# A nanobody at the surface of EthD

The starting design is a 117-residue nanobody (VHH) that sits against the ethyl tert-butyl ether degradation protein EthD from Novosphingobium, mainly through its CDR3 loop. All structures and outcomes here come from a prediction model and may not reflect real binding.

Target sequence: MAKYVMVVQSKAKPGRDDEYNEWYDSTHAPEILSLPGMKSCRRFDYAMGMAGEPGLPYLALYEVEIDDIQPILAEMGRRAESGEISQSDALDGPASVLWFYKQRD

Starting nanobody: QVQLAESGGGLVQPGGSLRLSCSASGGNSDIKVGGWYRQAPGKQRELVASILIGVDTETNYADSVKGRFTISRDNVEKRVYLEMNNLKPEDTAVYYCNALSLFKVYWGQGTQVTVSS

This is the structural model for those sequences.
Amino acid sequence: MAKYVMVVQSKAKPGRDDEYNEWYDSTHAPEILSLPGMKSCRRFDYAMGMAGEPGLPYLALYEVEIDDIQPILAEMGRRAESGEISQSDALDGPASVLWFYKQRD
Amino acid sequence: QVQLAESGGGLVQPGGSLRLSCSASGGNSDIKVGGWYRQAPGKQRELVASILIGVDTETNYADSVKGRFTISRDNVEKRVYLEMNNLKPEDTAVYYCNALSLFKVYWGQGTQVTVSS
Repeated sequence: MAKYVMVVQSKAKPGRDDEYNEWYDSTHAPEILSLPGMKSCRRFDYAMGMAGEPGLPYLALYEVEIDDIQPILAEMGRRAESGEISQSDALDGPASVLWFYKQRD
Repeated sequence: QVQLAESGGGLVQPGGSLRLSCSASGGNSDIKVGGWYRQAPGKQRELVASILIGVDTETNYADSVKGRFTISRDNVEKRVYLEMNNLKPEDTAVYYCNALSLFKVYWGQGTQVTVSS
């Protein structure tokens, strides 16, 4: 069993931040937490950056415990198609990112 | 928004070969999870081949195309390919690629493949 963090940095379309965050907190995060290996989700607002490019406005950190992340990706695709993972038009998808990091030994 | 584009379709004789290409643009254009589907007139869209690119690459094929079709992905050009060999008339269909980006599945517009003697 391996530990990961799934990092989602996101931005809402102009003027739609409240809509985006309400959907994320009330609907989307619970749906993502139902994926295999997902243990928790914490949500953050961008505060400041000391160096590099400015961070996106919103961050979600999911704790993940699973031997292999590929089943998560397959199931995410299936549920996105079936509607079990909801979508929001308020999300600026092209500006947003999703990464997996494996915990170091 | 991610946009997918298929190319490489066309008219070919039975026993021939075609190579389909799927490219992504906009946002995150790196396809890690995706596949090829086809729909013949009057039939439901069916999976042809799928690809998952993590630590290892996993592929899956419909029984009707095993041994004849190969799905692959070029890490440099970020394109997903479907190499179709020994084509048969029953392979005639519109072929679509898809990809998962973030939490949404995107579809291309489709490319026609016609296998006719």

Numbering is sequential along each chain, with no antibody scheme. In CDR3, F103 nestles among the target's M6, V8, H28, I32, M76 and L98, and its backbone hydrogen-bonds to Q87. L102 lies against target residues 96 to 98 and L91. The binder's V33, L52, L100, V105 and W107 line a target helix that includes Q70 and E81.

Each design is compared with the baseline, the best design so far. Changes are always in the binder.

## CDR3 and its surroundings

The first change, L100→I, replaces a leucine resting on the target's M76 and G77. In silico, it should lower affinity, and the model no longer places the nanobody reliably. Isoleucine is just as hydrophobic but branches nearer the backbone, so shape probably matters against this helix.

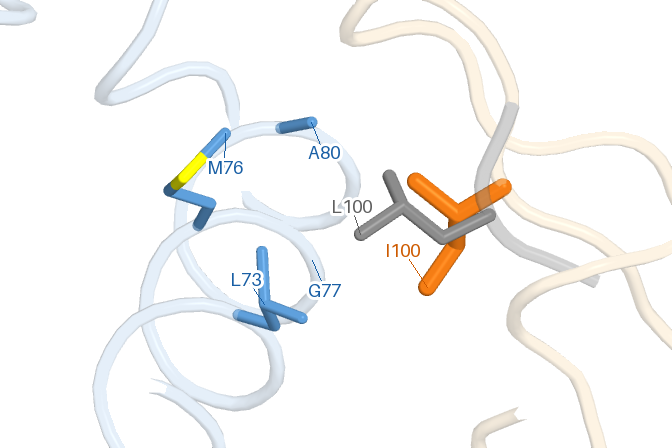
L100→I beside L73, M76, G77 and A80, with the old side chain gray, the new one orange and target residues blue. Dashes in these pictures mark polar contacts in a single prediction; only those that persist from model to model count as bonds in the text.

Next door, S101 has no lasting contact with the target. When S101→F is introduced, predicted binding improves, and this becomes the baseline. The phenylalanine finds no steady partner either, although the backbone of the binder's L52 gains a hydrogen bond to the target's Q70. Any benefit seems indirect.

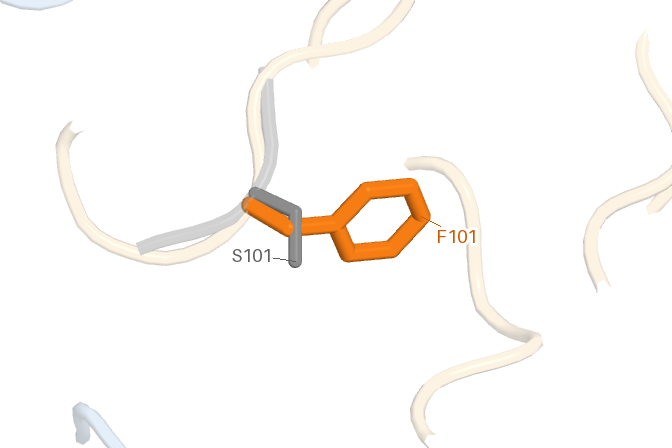
S101→F, with no target residue near enough to be drawn.

T57→V + K104→S alters a CDR2 threonine that grazes the target's Q70 and a lysine that leans on its Q87. The computed call is no difference, so the baseline stays. V57 still only grazes Q70, while S104 hydrogen-bonds to Q87 and the binder's W107 loses its hydrogen bond to E81. Gain and loss may cancel.

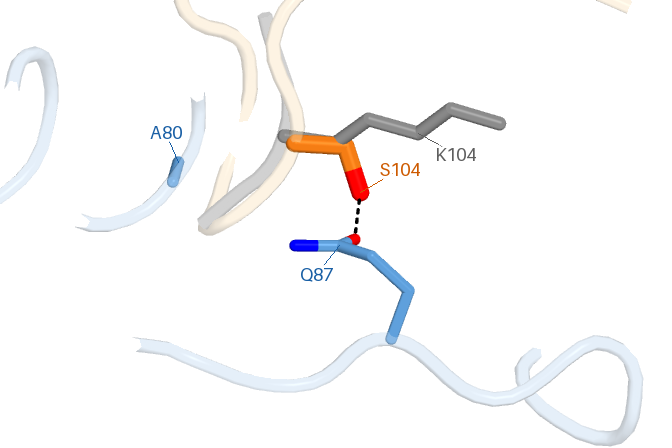
K104→S near the target's A80 and Q87.

L102→G + K104→H replaces the same lysine along with the leucine covering the target's G93, S96, V97 and L98. The way I read the prediction, this is a large loss for binding. No dependable placement emerges. Removing the leucine's nonpolar surface is a plausible cause, but the histidine could contribute too.

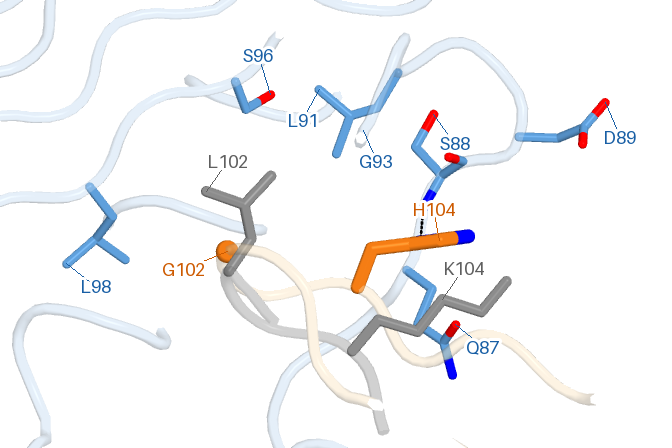
L102→G + K104→H, with target residues including Q87, L91, G93, S96 and L98.

K104→S alone again swaps the side chain on the target's Q87. In this variant, modelled recognition about equals the baseline's. Serine both touches and hydrogen-bonds to Q87, while the backbone bond from the binder's L52 to Q70 disappears. The lysine's positive charge appears dispensable.

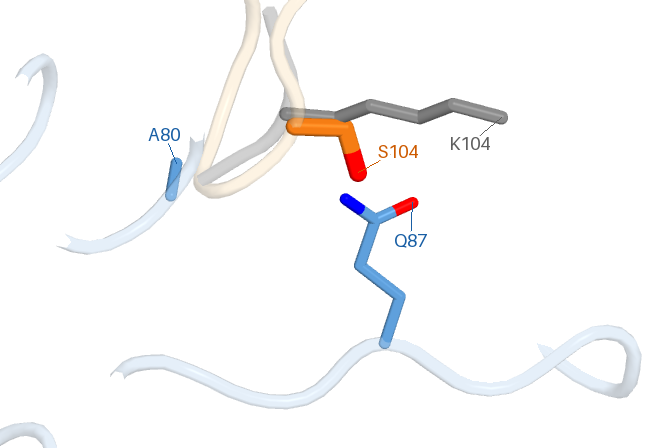
K104→S alongside the target's A80 and Q87.

## Along the target helix

G54→Y + L100→G enlarges a CDR2 glycine that skims the target's Q70 and L73, and removes the side chain on M76 and G77. Following these changes, the binder is expected to bind far less tightly. Its position becomes uncertain. Tyrosine might crowd the helix or glycine might leave a gap, and the pair cannot separate these explanations.

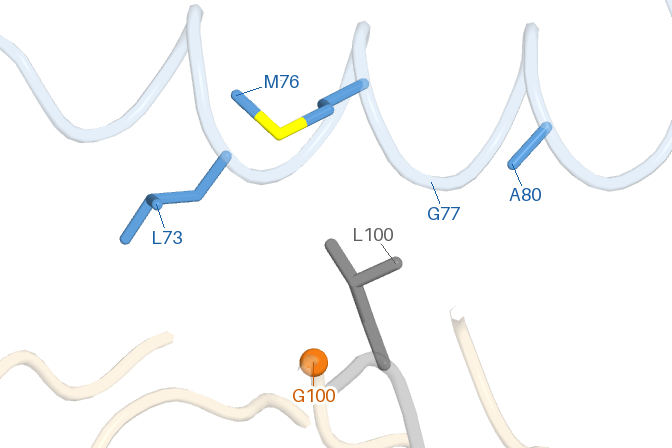
L100→G facing the target's L73, M76, G77 and A80.

L100→F puts an aromatic ring where leucine meets the target's M76 and G77. In silico, this should lower affinity sharply, and the model cannot settle on a complex. Taken with the isoleucine result, it suggests that the spot needs a particular fit as well as hydrophobicity.

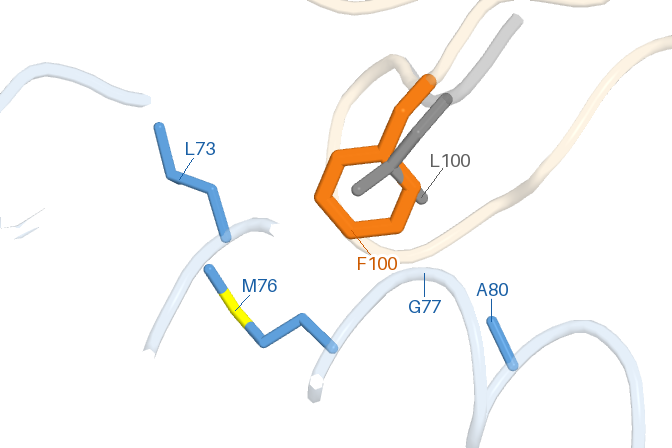
L100→F next to the target's L73, M76, G77 and A80.

V33→R + L100→Y changes that leucine again, plus the CDR1 valine touching the target's L73. When both are introduced, predicted binding declines steeply, with no trustworthy arrangement to inspect. Tyrosine may share phenylalanine's difficulty at 100, though arginine also brings a charge to a nonpolar contact.

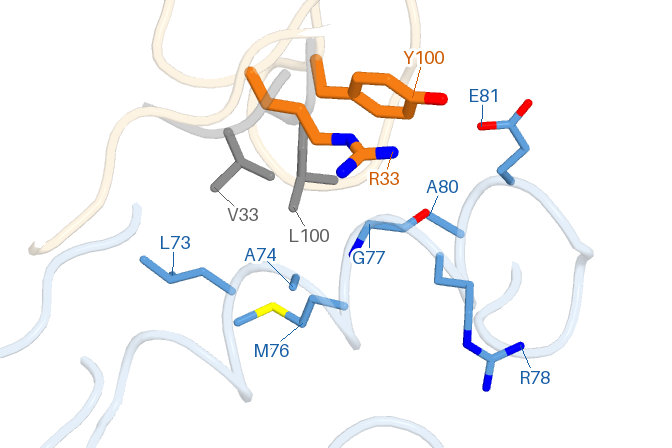
V33→R + L100→Y along the target helix, including L73, A74, M76, G77 and E81.

## The pocket and the flanking loops

F103→D replaces the ring surrounded by the target's M6, V8, H28, I32, M76, I85 and L98. The computed call is much worse, and the nanobody has no well-defined seat. Aspartate would leave much of this oily pocket empty and bury a charge that prefers water.

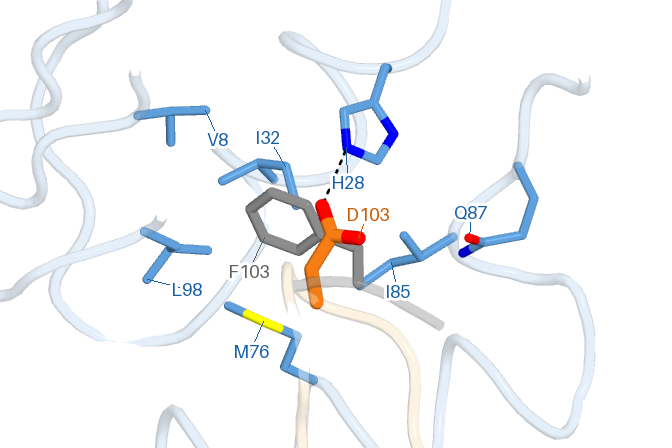
F103→D among the target's V8, H28, I32, M76, I85, Q87 and L98.

T57→K + N98→E adds charges at two peripheral positions: T57 only brushes the target's Q70, and N98 has no steady contact. I read the prediction as a heavy loss for binding. The model offers no reliable placement. E98 might be repelled by the target's nearby E81, but neither change is tested alone.

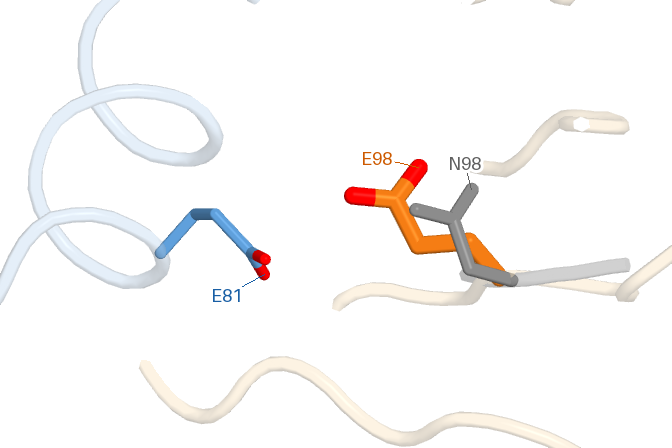
N98→E near the target's E81.

S29→F + V33→Y puts aromatic residues into CDR1, where S29 has no stable contact and V33 touches the target's L73. In this variant, modelled recognition is greatly improved, and it becomes the baseline.

Y33 lies against L73 and A74 and hydrogen-bonds to Q70, while F29 has no steady partner. The binder's L100 now reaches L73, and its E58 moves close to the target's D68. In CDR2, L52 and D56 lose their backbone bonds to Q70, and L52 leaves A74. Tyrosine suits a helix face offering both nonpolar surface and an amide, so it is the likelier contributor, but the credit belongs to the pair.

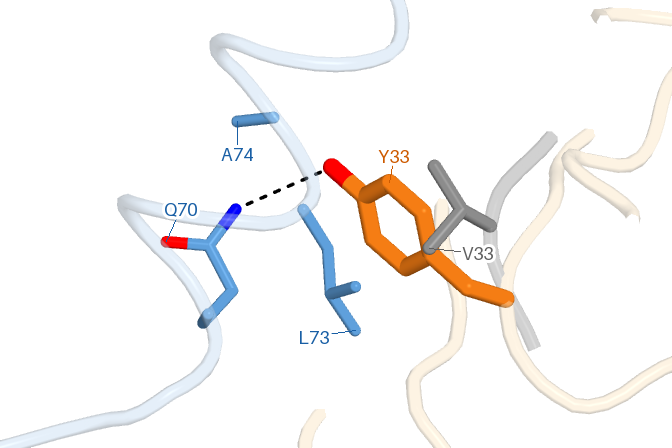
V33→Y against the target's Q70, L73 and A74.

E58→D shortens the acidic side chain near the target's similarly charged D68. Following this change, the binder is expected to bind less tightly. The like charges remain close, and the binder's Y33 loses its hydrogen bond to Q70. Shortening apparently fails to relieve the repulsion and may unsettle the neighboring contact.

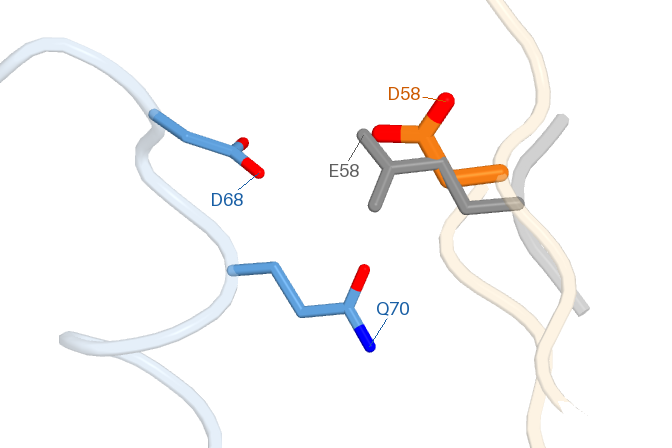
E58→D near the target's D68 and Q70.

K104→Q offers a neutral amide in place of the lysine on the target's Q87. In silico, it should lower affinity greatly, and no convincing complex forms in the model. Since serine is tolerated, lost charge is an unlikely explanation, and the contacts supply no other.

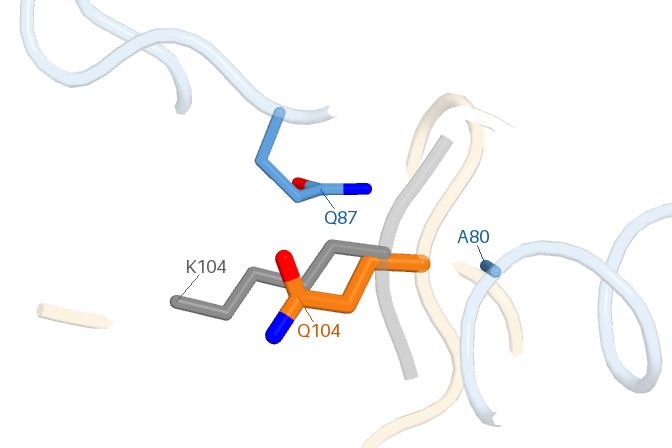
K104→Q beside the target's A80 and Q87.

L52→F + F103→L exchanges residue types between a contact with the target's Q70 and L73 and the pocket around M6, V8 and L98. When the pair is introduced, predicted binding falls steeply.

The nanobody shifts. F52 meets L73 and A74, while L103 touches only M76 and A80 and loses the backbone bond to Q87. The binder's Y33 gives up Q70 and A74 for G77. New hydrogen bonds from its Y37 to E81 and its V55 backbone to Q70 apparently cannot make up for the vacated pocket.

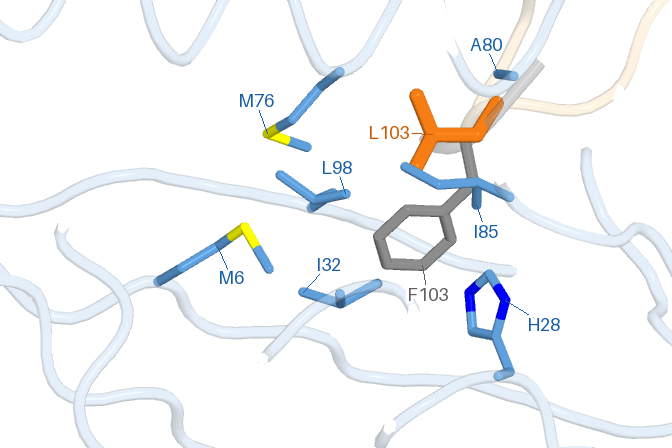
F103→L, with target residues including M6, H28, I32, M76, A80 and L98.

F103→L alone tests the pocket residue with L52 intact. The computed call is worse, though by less than for the pair. Leucine keeps the target's H28, I32 and M76 and the backbone bond to Q87, but misses M6, V8 and L98. The binder's Y33 gains some contact with Q70. The smaller side chain probably underfills the pocket, and L52→F seems to add to the previous design's loss.

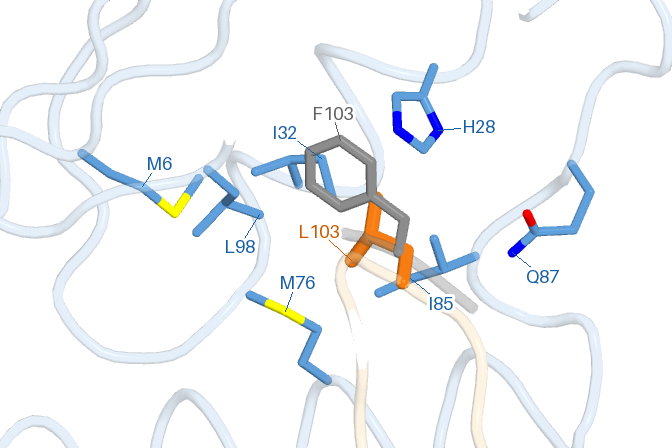
F103→L amid the target's M6, H28, I32, M76, I85, Q87 and L98.

## The rim around P94 and Q87

F101→T replaces a ring that now skims the target's G93, P94 and S96. As I read the prediction, this is a non-event for binding, and F101 stays. Threonine makes no steady contact, while the binder's L100 gains G77 and its L102 loses L98. The ring seems unnecessary in this baseline.

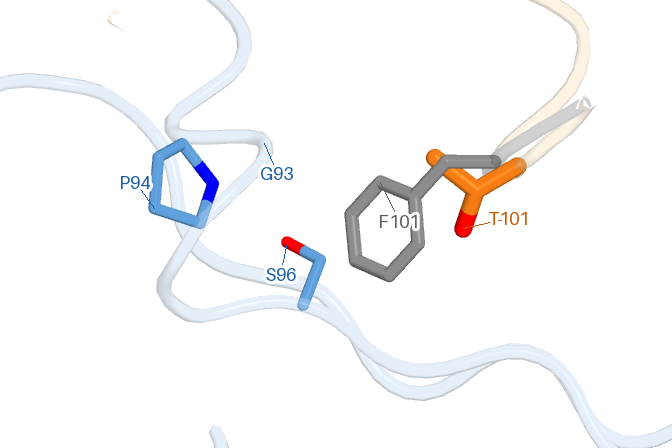
F101→T near the target's G93, P94 and S96.

F101→I puts a branched, nonpolar side chain at that same glancing contact. In this variant, modelled recognition is far poorer. Isoleucine has no steady partner, and the binder's Y33 loses its hydrogen bond to the target's Q70. Threonine also branches near the backbone, so branching alone cannot be the reason, and the local contacts leave the drop unexplained.

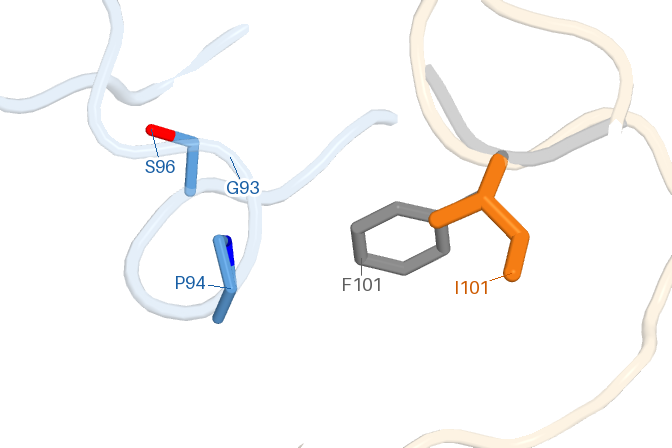
F101→I near the target's G93, P94 and S96.

K104→S returns, replacing the lysine on the target's Q87 in the baseline that carries F29 and Y33. Following this change, the binder is expected to bind about as tightly. Serine again hydrogen-bonds to Q87, apparently an even trade for lysine's contact, and K104 stays.

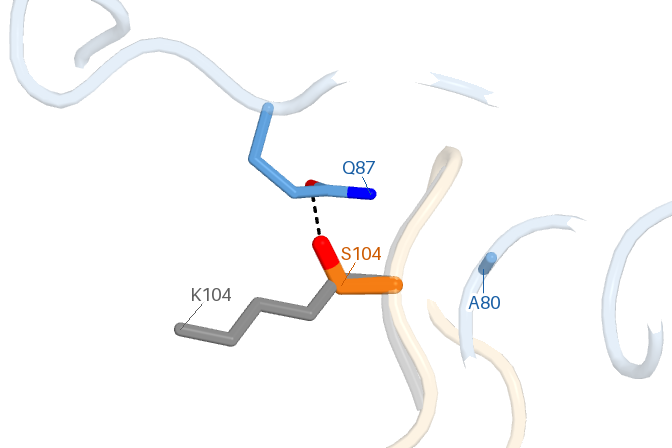
K104→S next to the target's A80 and Q87.

N28→H changes a CDR1 residue whose backbone hydrogen-bonds to the backbone of the target's P94. In silico, it should leave affinity about the same, so it is not kept. Histidine holds no steady contact, which suggests that this peripheral bond contributes little.

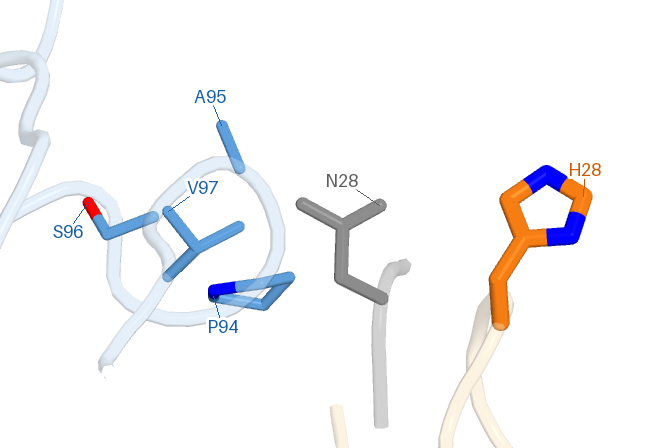
N28→H beside the target's P94, A95, S96 and V97.

## What EthD asks of a binder

The best design carries S29→F + V33→Y + S101→F. It is predicted to bind far better than the start, with moderate confidence in the modelled interface.

Final nanobody: QVQLAESGGGLVQPGGSLRLSCSASGGNFDIKYGGWYRQAPGKQRELVASILIGVDTETNYADSVKGRFTISRDNVEKRVYLEMNNLKPEDTAVYYCNALFLFKVYWGQGTQVTVSS

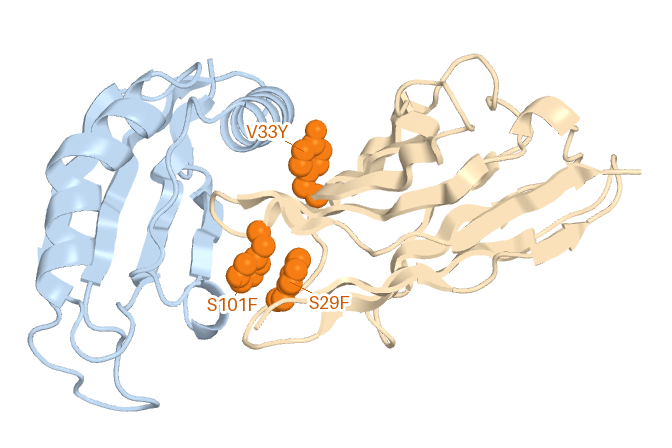
The whole final complex, with the target pale blue, the binder pale orange and the side chains that differ from the start as orange spheres.

The predictions favor a hydrophobic CDR3 with specific shapes. Phenylalanine at 103 fills the target's pocket from M6 and V8 to H28 and M76, and leucine at 100 fits the helix at L73 and M76. Leucine at 102 covers the target's S96 to L98, though it is never changed alone. In CDR1, the favored pairing is F29 with Y33, whose ring meets L73 and A74 and whose hydrogen bond goes to Q70. The binder's V105 and W107 hold the helix near E81 and remain untested.

The rim allows some choice, with lysine or serine at 104 and phenylalanine or threonine at 101, but the predictions disfavor glutamine at 104 and isoleucine at 101. They also argue against leucine or aspartate at 103, isoleucine or phenylalanine at 100, aspartate at 58, and the combination of K57 with E98.